Designing a minibinder against a Bacteroidales helix-turn-helix domain-containing protein

Target sequence: MKSKELKQLFSRQRKLMKAALVINEKLSEIQQEINSLMLRQINSSAPKTSSDKDLMTEKEVCNWIGKSKATLYRMRTYHNFPHSKIPGQKAIIYSRKDIEAYIKANQANRNL

Starting binder: GRRRRRLRRRRRRLLRLLRSLSRTARSFLRIARSFRDELERAAADGDDDDDDDAAIRKALRSTRSFIRALEDFLRAAKSNMRRLA

In silico complex, binder last:
């Protein structure tokens, strides 16, 4: 590859990475606002969930907080995201109340 | 009530913002994927020295990470728009 072509390629890469920074900041801001709005909706709603409906599957949690299964895995592994395993089962279950407490405690400065 | 009306307005505002940013993210996803393909072709070129090859591989890792971030955002945005609607 010619030196001129390589220089142009890396210049284009730098521009793309600047766009990445802008988009990442906007994603973080929107996610924080969504988390805050969801917490207020939960707190202002009539109780839709009973104690027998507090438990959530991984799919339900992913849909609720807007994260992939891979991201949820990282959160529970590295960031103490609340979860439970039932002995003898592979499935991980989650408590809505514990997640709400976690989200309230960690509203600021979460990356996507 | 007034509290319920304020929440509905904020929800609609967030929906508009998510739609707008999703359009932008899809545009950048197209650009980033095209650029990834250019980098992959450059990496396959056997004519590069070790320093150039290392720089190309580093750029490729960064571009793939950005692509993944955009894909994750679009998935999350779709899920959240459904919940907010």
């Amino acid at each position: 590859m010619k030196s001129k072509e390589l220089k142009q390629l890396f210049s284009r890469q730098r521009k793309l990475m600047k766009a990445a920074l802008v988009i990442n900041e906007k994603l973080s801001e929107i996610q924080q606002e969504i988390n805050s709005l969801m917490l207020r909706q939960i707190n202002s709603s009539a109780p839709k969930t009973s104690s027998d409906k507090d438990l959530m599957t991984e799919k339900e949690v992913c849909n609720w907080i807007g994260k992939s299964k891979a991201t949820l895995y990282r959160m529970r592994t590295y960031h103490n995201f609340p979860h439970s395993k039932i002995p003898g089962q592979k499935a991980i279950i989650y408590s809505r109340k514990d997640i709400e407490a976690y989200i309230k405690a960690n509203q600021a400065n979460r990356n996507l | 009530g007034r509290r319920r009306r304020r929440l509905r307005r904020r929800r609609r505002r967030l929906l508009r913002l998510l739609r707008s940013l999703s359009r932008t993210a899809r545009s950048f996803l197209r650009i980033a994927r095209s650029f990834r393909d250019e980098l992959e072709r450059a990496a396959a070129d056997g004519d590069d020295d070790d320093d150039d090859d290392a720089a190309i591989r580093k750029a490729l890792r960064s571009t793939r990470s950005f692509i993944r971030a955009l894909e994750d955002f679009l998935r999350a945005a779709k899920s959240n728009m459904r919940r907010l609607a």

Every structure and binding outcome described here came from computational prediction, not measurement.

Round 1. I56Q/T63I/A76K was predicted to disfavor complex formation, so the starting binder remained the reference. Binder I56 had packed against target L6 and A76 against target G66, while T63 made only glancing contact. The variant had no reliable pose. Putting polar glutamine against a leucine may have hurt, but the swaps were not tested separately.

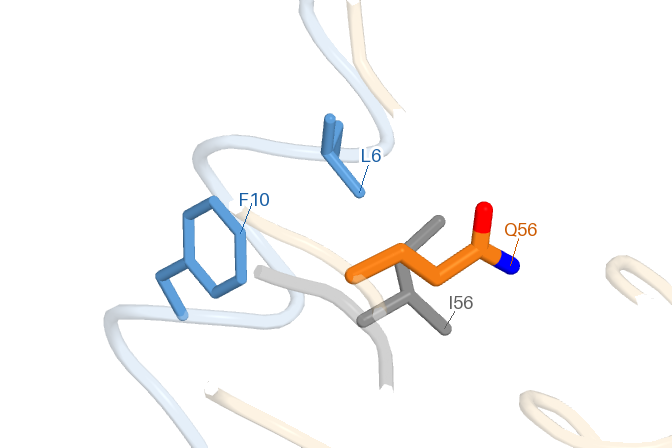
I56Q beside target L6 and F10, with the old side chain gray, the new one orange and target residues blue. These views use one predicted model apiece and draw its polar contacts as dashes; the text follows the consensus of the predictions, so the two can differ.

Round 2. E38D/S62N/N80E had lower predicted affinity than the reference and was dropped. Binder E38 had formed a salt bridge with target R12, S62 had grazed target Q13 and M17, and N80 had rested on target I34. The variant could not be placed confidently, leaving the cause unclear.

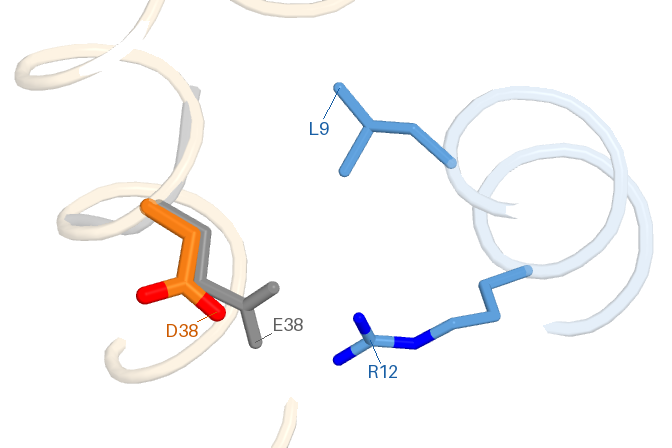
E38D near target L9 and R12, with the variant overlaid on the earlier pose.

Round 3. L18Q/I56M/A59D was expected to associate less readily than the reference, and was discarded. Binder L18 had packed against target I30 and I34, I56 against target L6, and A59 against target Q13. No dependable pose emerged. Glutamine and aspartate are costly to bury, which may have contributed.

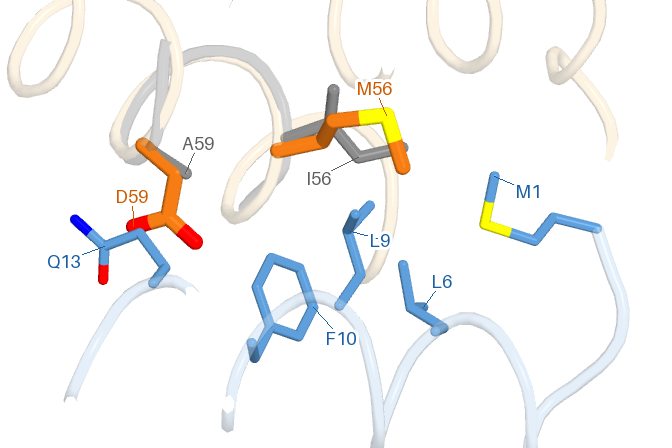
A59D and I56M, overlaid on the earlier pose, near target L6, L9, F10 and Q13.

Round 4. With R10E/L21D/S62Q, predicted affinity improved greatly, and this became the reference. Binder R10 had sat near the like-charged target R40, whereas E10 formed a salt bridge with it. Binder R13 also paired with target E33, and the longer Q62 reached target Q13 to form a hydrogen bond. D21 kept little of the leucine's packing on target K26, L27 and I30. Turning repulsion into attraction plausibly helped, though the credit belonged to the whole set.

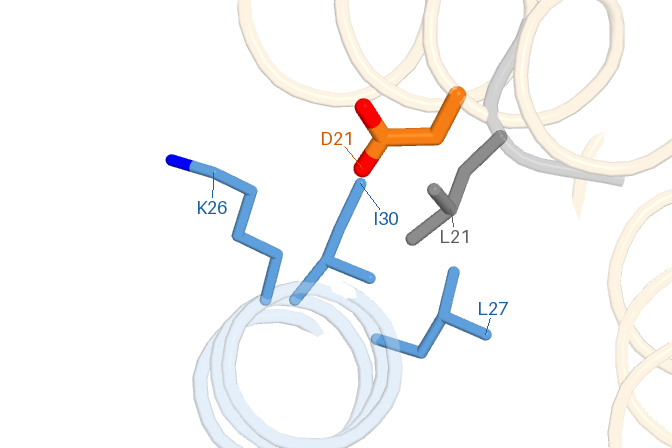
L21D next to target K26, L27 and I30.

Round 5. Modelled binding after E38A/A59F/L84T was much weaker, and the reference stood. Alanine could not replace binder E38's salt bridge with target R12, and phenylalanine added considerable bulk where A59 had met target Q13. Binder L84 had only brushed target L37 and M38. Crowding at 59 was possible, but there was no trustworthy pose to check.

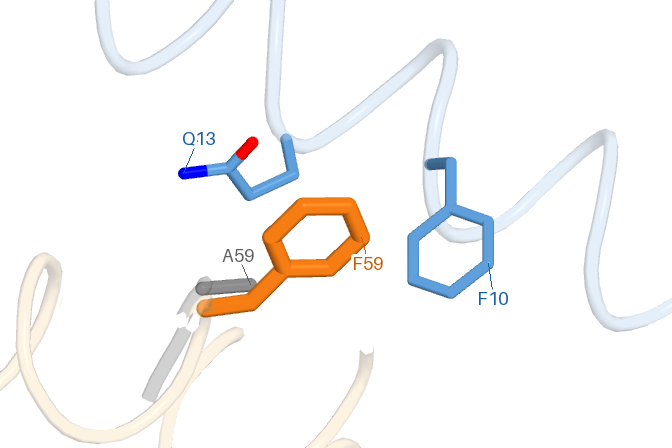
A59F near target F10 and Q13, superimposed on the earlier pose.

Round 6. L7K/R11A/N80Q was predicted to disfavor complex formation strongly and was rejected. Binder L7 and R11 had made only light contact around target L37, while N80 had packed on target I34. The variant's placement was uncertain, and those modest contacts did not explain so large a loss.

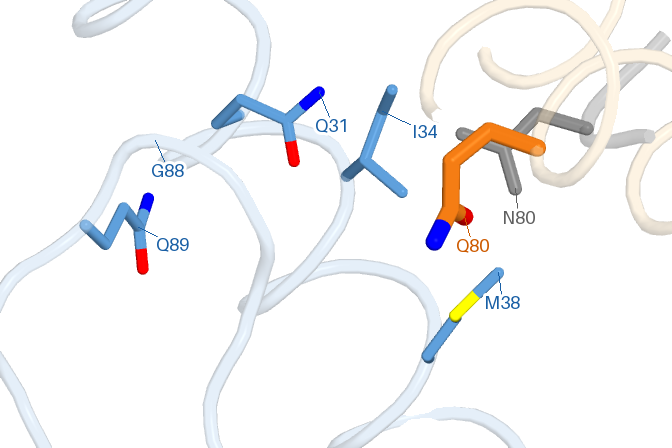
N80Q with target Q31, I34, M38, G88 and Q89.

Round 7. L7Q/T63M had far lower computed affinity, so the reference was unchanged. Binder Q7 stayed peripheral, like the leucine. M63 packed against target Q13 and L16, which threonine had only skimmed, but binder I56 lost target F10 and A59 lost target Q13. The larger side chain may have shifted the binder's second helix out of position.

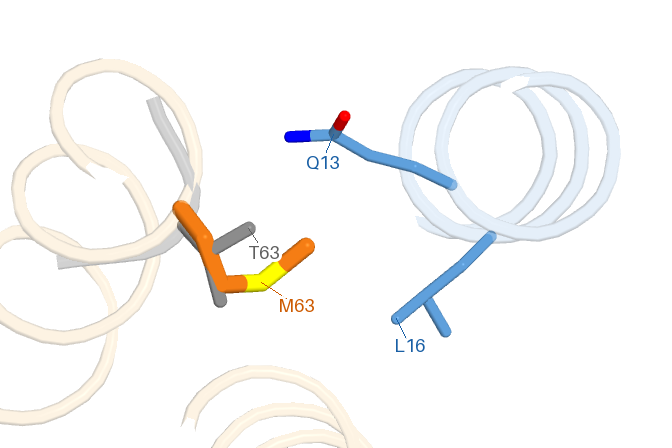
T63M beside target Q13 and L16, with the old binder overlaid on the new pose.

Round 8. L7Q/T24D/A76P was predicted to associate more readily and became the reference. Binder T24 had hardly reached target I23, while D24 formed a salt bridge with target K26, as did D21. Binder Q7 made no lasting contact, and P76, like alanine, only grazed target Q31. Placing acids near the lysine may have helped. L7Q was tolerated here, which cast suspicion on T63M in round 7.

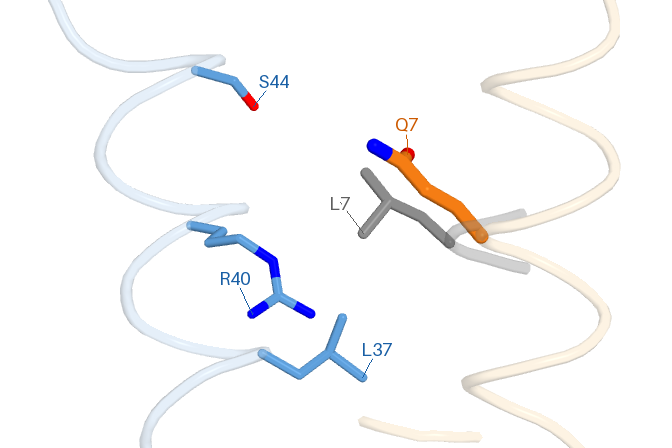
L7Q near target L37, R40 and S44.

Round 9. With F73V/R83L, computed affinity improved, and both swaps joined the reference. The smaller binder V73 kept phenylalanine's contact with target L27 but gave up target I30, which binder L18 and D21 now packed against. Position 83 moved from target M38 to Q89, and D21 lost its salt bridge. Trimming the ring may have let the first helix settle onto the isoleucine, although neither swap was tried alone.

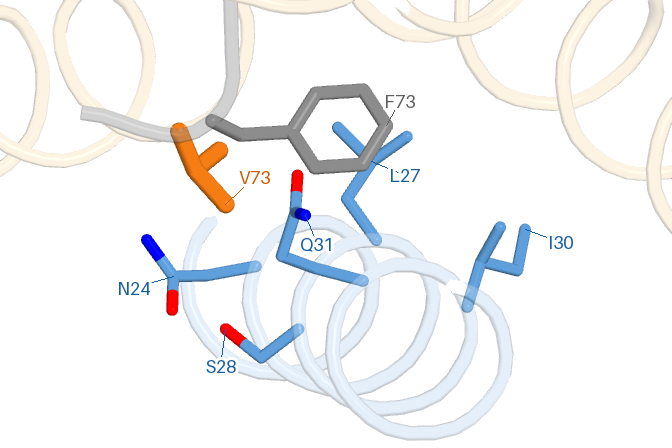
F73V with target N24, L27, S28, I30 and Q31.

Round 10. Predicted binding after D21E/T63L was weaker, and neither swap was kept. Binder E21 added packing on target K26 to the existing I30 contact. L63 packed on target M17, whereas threonine had just brushed target Q13. Meanwhile, binder Q62 lost target M17 and F66 lost target L16, again suggesting that bulk at 63 disturbed its neighbors.

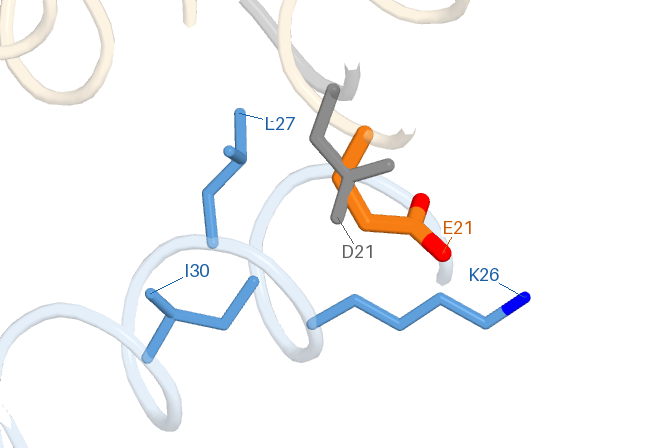
D21E beside target K26, L27 and I30.

Round 11. R3F/I31E/L39Y was predicted to disfavor complex formation heavily and was set aside. Binder position 3 stayed off the target, while E31 pressed a charge against target L16, which isoleucine had scarcely met. Y39 extended leucine's contact with target L9 to F10 and Q13, hydrogen bonding to the latter. However, binder I56 lost target F10, and A59 and Q62 lost their packing and hydrogen bond, respectively, with target Q13. The tyrosine may have displaced established partners.

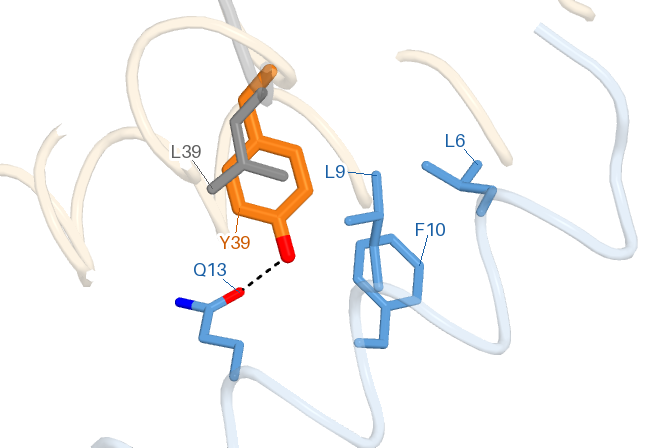
L39Y among target L6, L9, F10 and Q13.

Round 12. R3F/L17K/T63M had lower modelled affinity, and the reference held. Binder F3 reached target S44, and K17 kept leucine's packing on target I30 while adding a salt bridge with target E33. M63 packed on target L16, but binder F66 lost that contact and Q62 lost its hydrogen bond to target Q13. Crowding at 63 could have outweighed the gains.

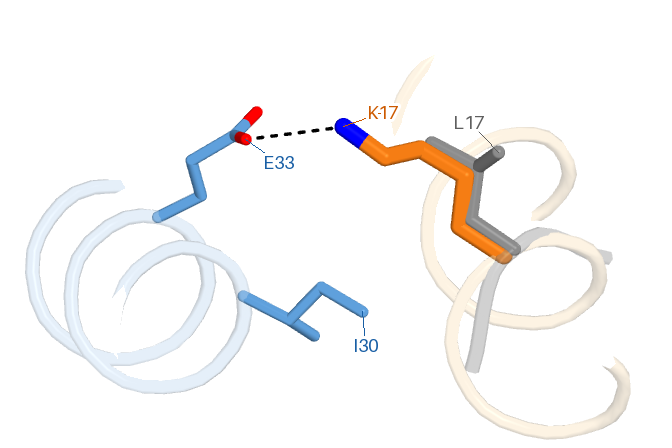
L17K beside target I30 and E33.

Round 13. R2N/E38T was expected to associate about as readily as the reference, which was retained. Binder position 2 had no stable contact either way. T38 gave up the salt bridge with target R12 and only grazed target L9. That bridge therefore looked dispensable, making its loss a poor explanation for round 5.

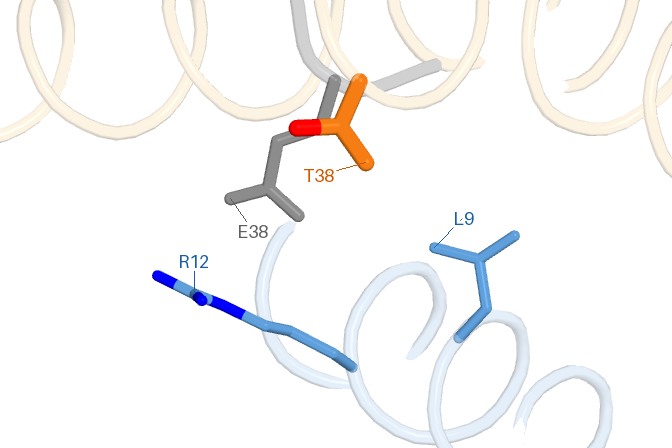
E38T near target L9 and R12.

Round 14. With G1N/R4T/D50G, predicted affinity was roughly maintained, and the swaps were not adopted. None of these binder positions, at the N-terminus or in the connecting loop, engaged the target before or after. As in round 13, binder S79 and L83 lost their contacts with target G88 and Q89 at little apparent cost.

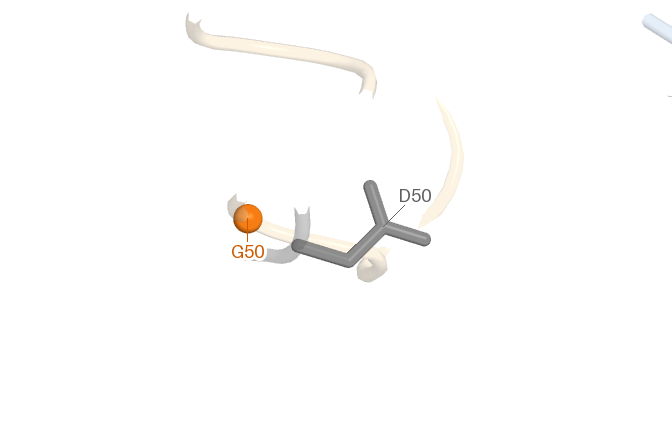
D50G, with the old binder overlaid on the new pose and no target residue close enough to draw.

Round 15. Computed binding after L14Y/L74I was much weaker, so both were dropped. Binder Y14 kept leucine's packing on target E33 and I34, reached target L37 and hydrogen bonded to E33. Yet binder R13 lost its salt bridge with that glutamate, L17 lost target I30, and I74 loosened leucine's contact with target L27. Tyrosine's bulk and isoleucine's branching could each have spoiled the fit.

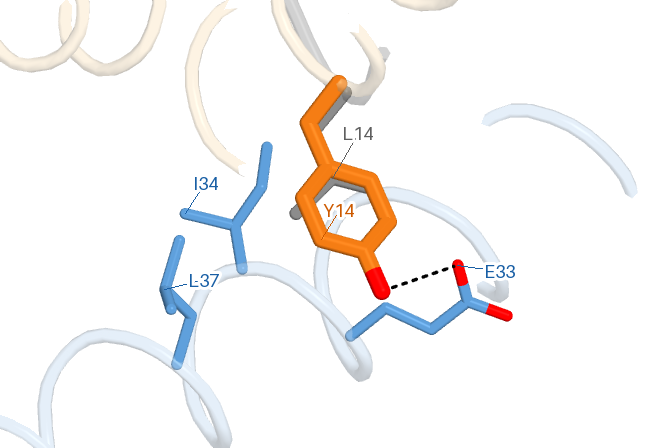
L14Y against target E33, I34 and L37.

Round 16. T63S/P76S/N80R was predicted to disfavor complex formation and was not carried forward. Binder S63 stayed marginal, while S76 gained a hydrogen bond to target Q31. Binder N80 had hydrogen bonded to target Q31 and Q89 and packed on I34. Arginine kept only Q31 of those partners and added target N35. The new hydrogen bonds apparently did not make up for what was lost.

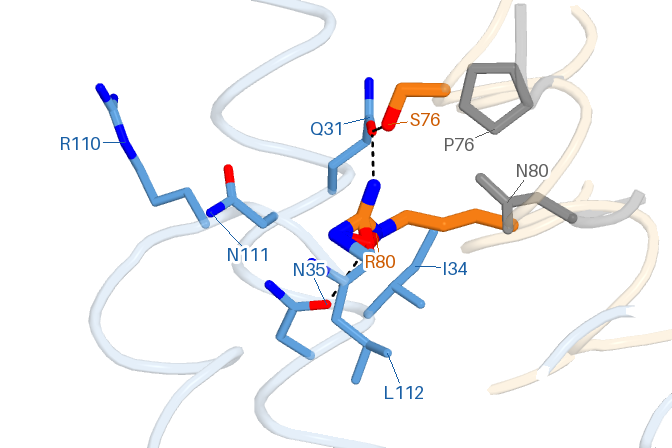
N80R and P76S near target Q31, I34 and N35, with the old binder overlaid on the new pose.

Round 17. F28Y/E38D/N80S had far lower predicted affinity and was rejected. Binder F28 had packed against target L16, A19, A20 and I23, but tyrosine kept only A19 and I23. Binder F66 also lost target L16 and A20. D38 preserved the salt bridge with target R12, while S80 retained only the bond to target Q31. The added hydroxyl at 28 may have suited the nonpolar patch poorly, though position 80 was also a suspect.

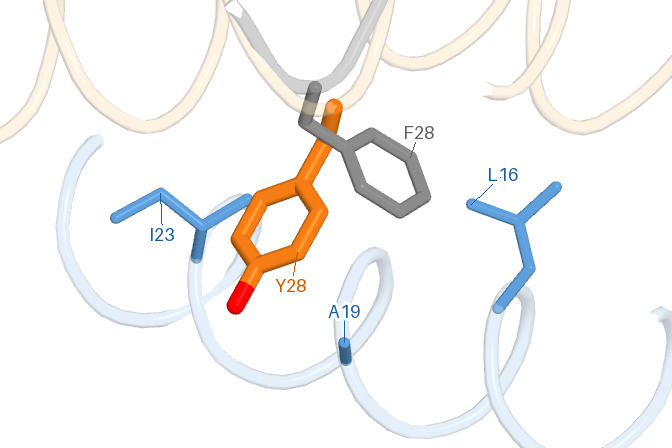
F28Y beside target L16, A19 and I23, with the old binder overlaid on the new pose.

The best design was the round 9 reference, carrying L7Q/R10E/L21D/T24D/S62Q/F73V/A76P/R83L. It had a confidently modelled interface and was predicted to bind far better than the starting binder.

Final binder: GRRRRRQRRERRRLLRLLRSDSRDARSFLRIARSFRDELERAAADGDDDDDDDAAIRKALRQTRSFIRALEDVLRPAKSNMRLLA

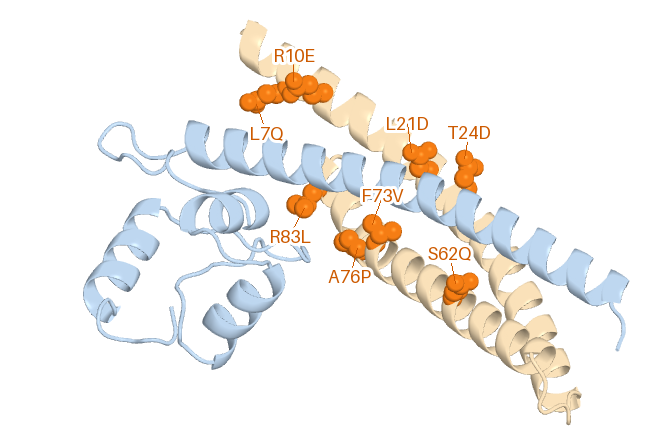
The whole final complex, with the target pale blue, the binder pale orange and side chains that differ from the start as orange spheres.

The predictions favored two binder helices covering the target's nonpolar stripe from L6 to I34. Binder F35, L39, A55, I56 and A59 covered the end around target L6, L9 and F10. Binder F28, F66 and L70 covered the middle, from target L16 to I23, and L14, L17, L18, V73, L74 and L84 covered target L27, I30 and I34. Nonpolar side chains of about these sizes looked preferable, although several were never varied.

Around that core, the predictions favored an acid at binder 10 for target R40, arginine at 13 for target E33, glutamine at 62 for target Q13, and asparagine at 80 for target Q31 and Q89. Aspartates at binder 21 and 24 came with an improved prediction, though their salt bridges to target K26 did not persist. Binder 38 tolerated threonine, and the N-terminus and loop position 50 seemed permissive.

The changes to avoid, by these predictions, were bulkier residues at binder 59 or 63, tyrosine at 14, 28 or 39, polar or charged groups against the nonpolar stripe, and replacements for N80. All were tested alongside other swaps, so each warning remained an inference. New contacts repeatedly failed to raise predicted affinity when existing ones were lost along the way.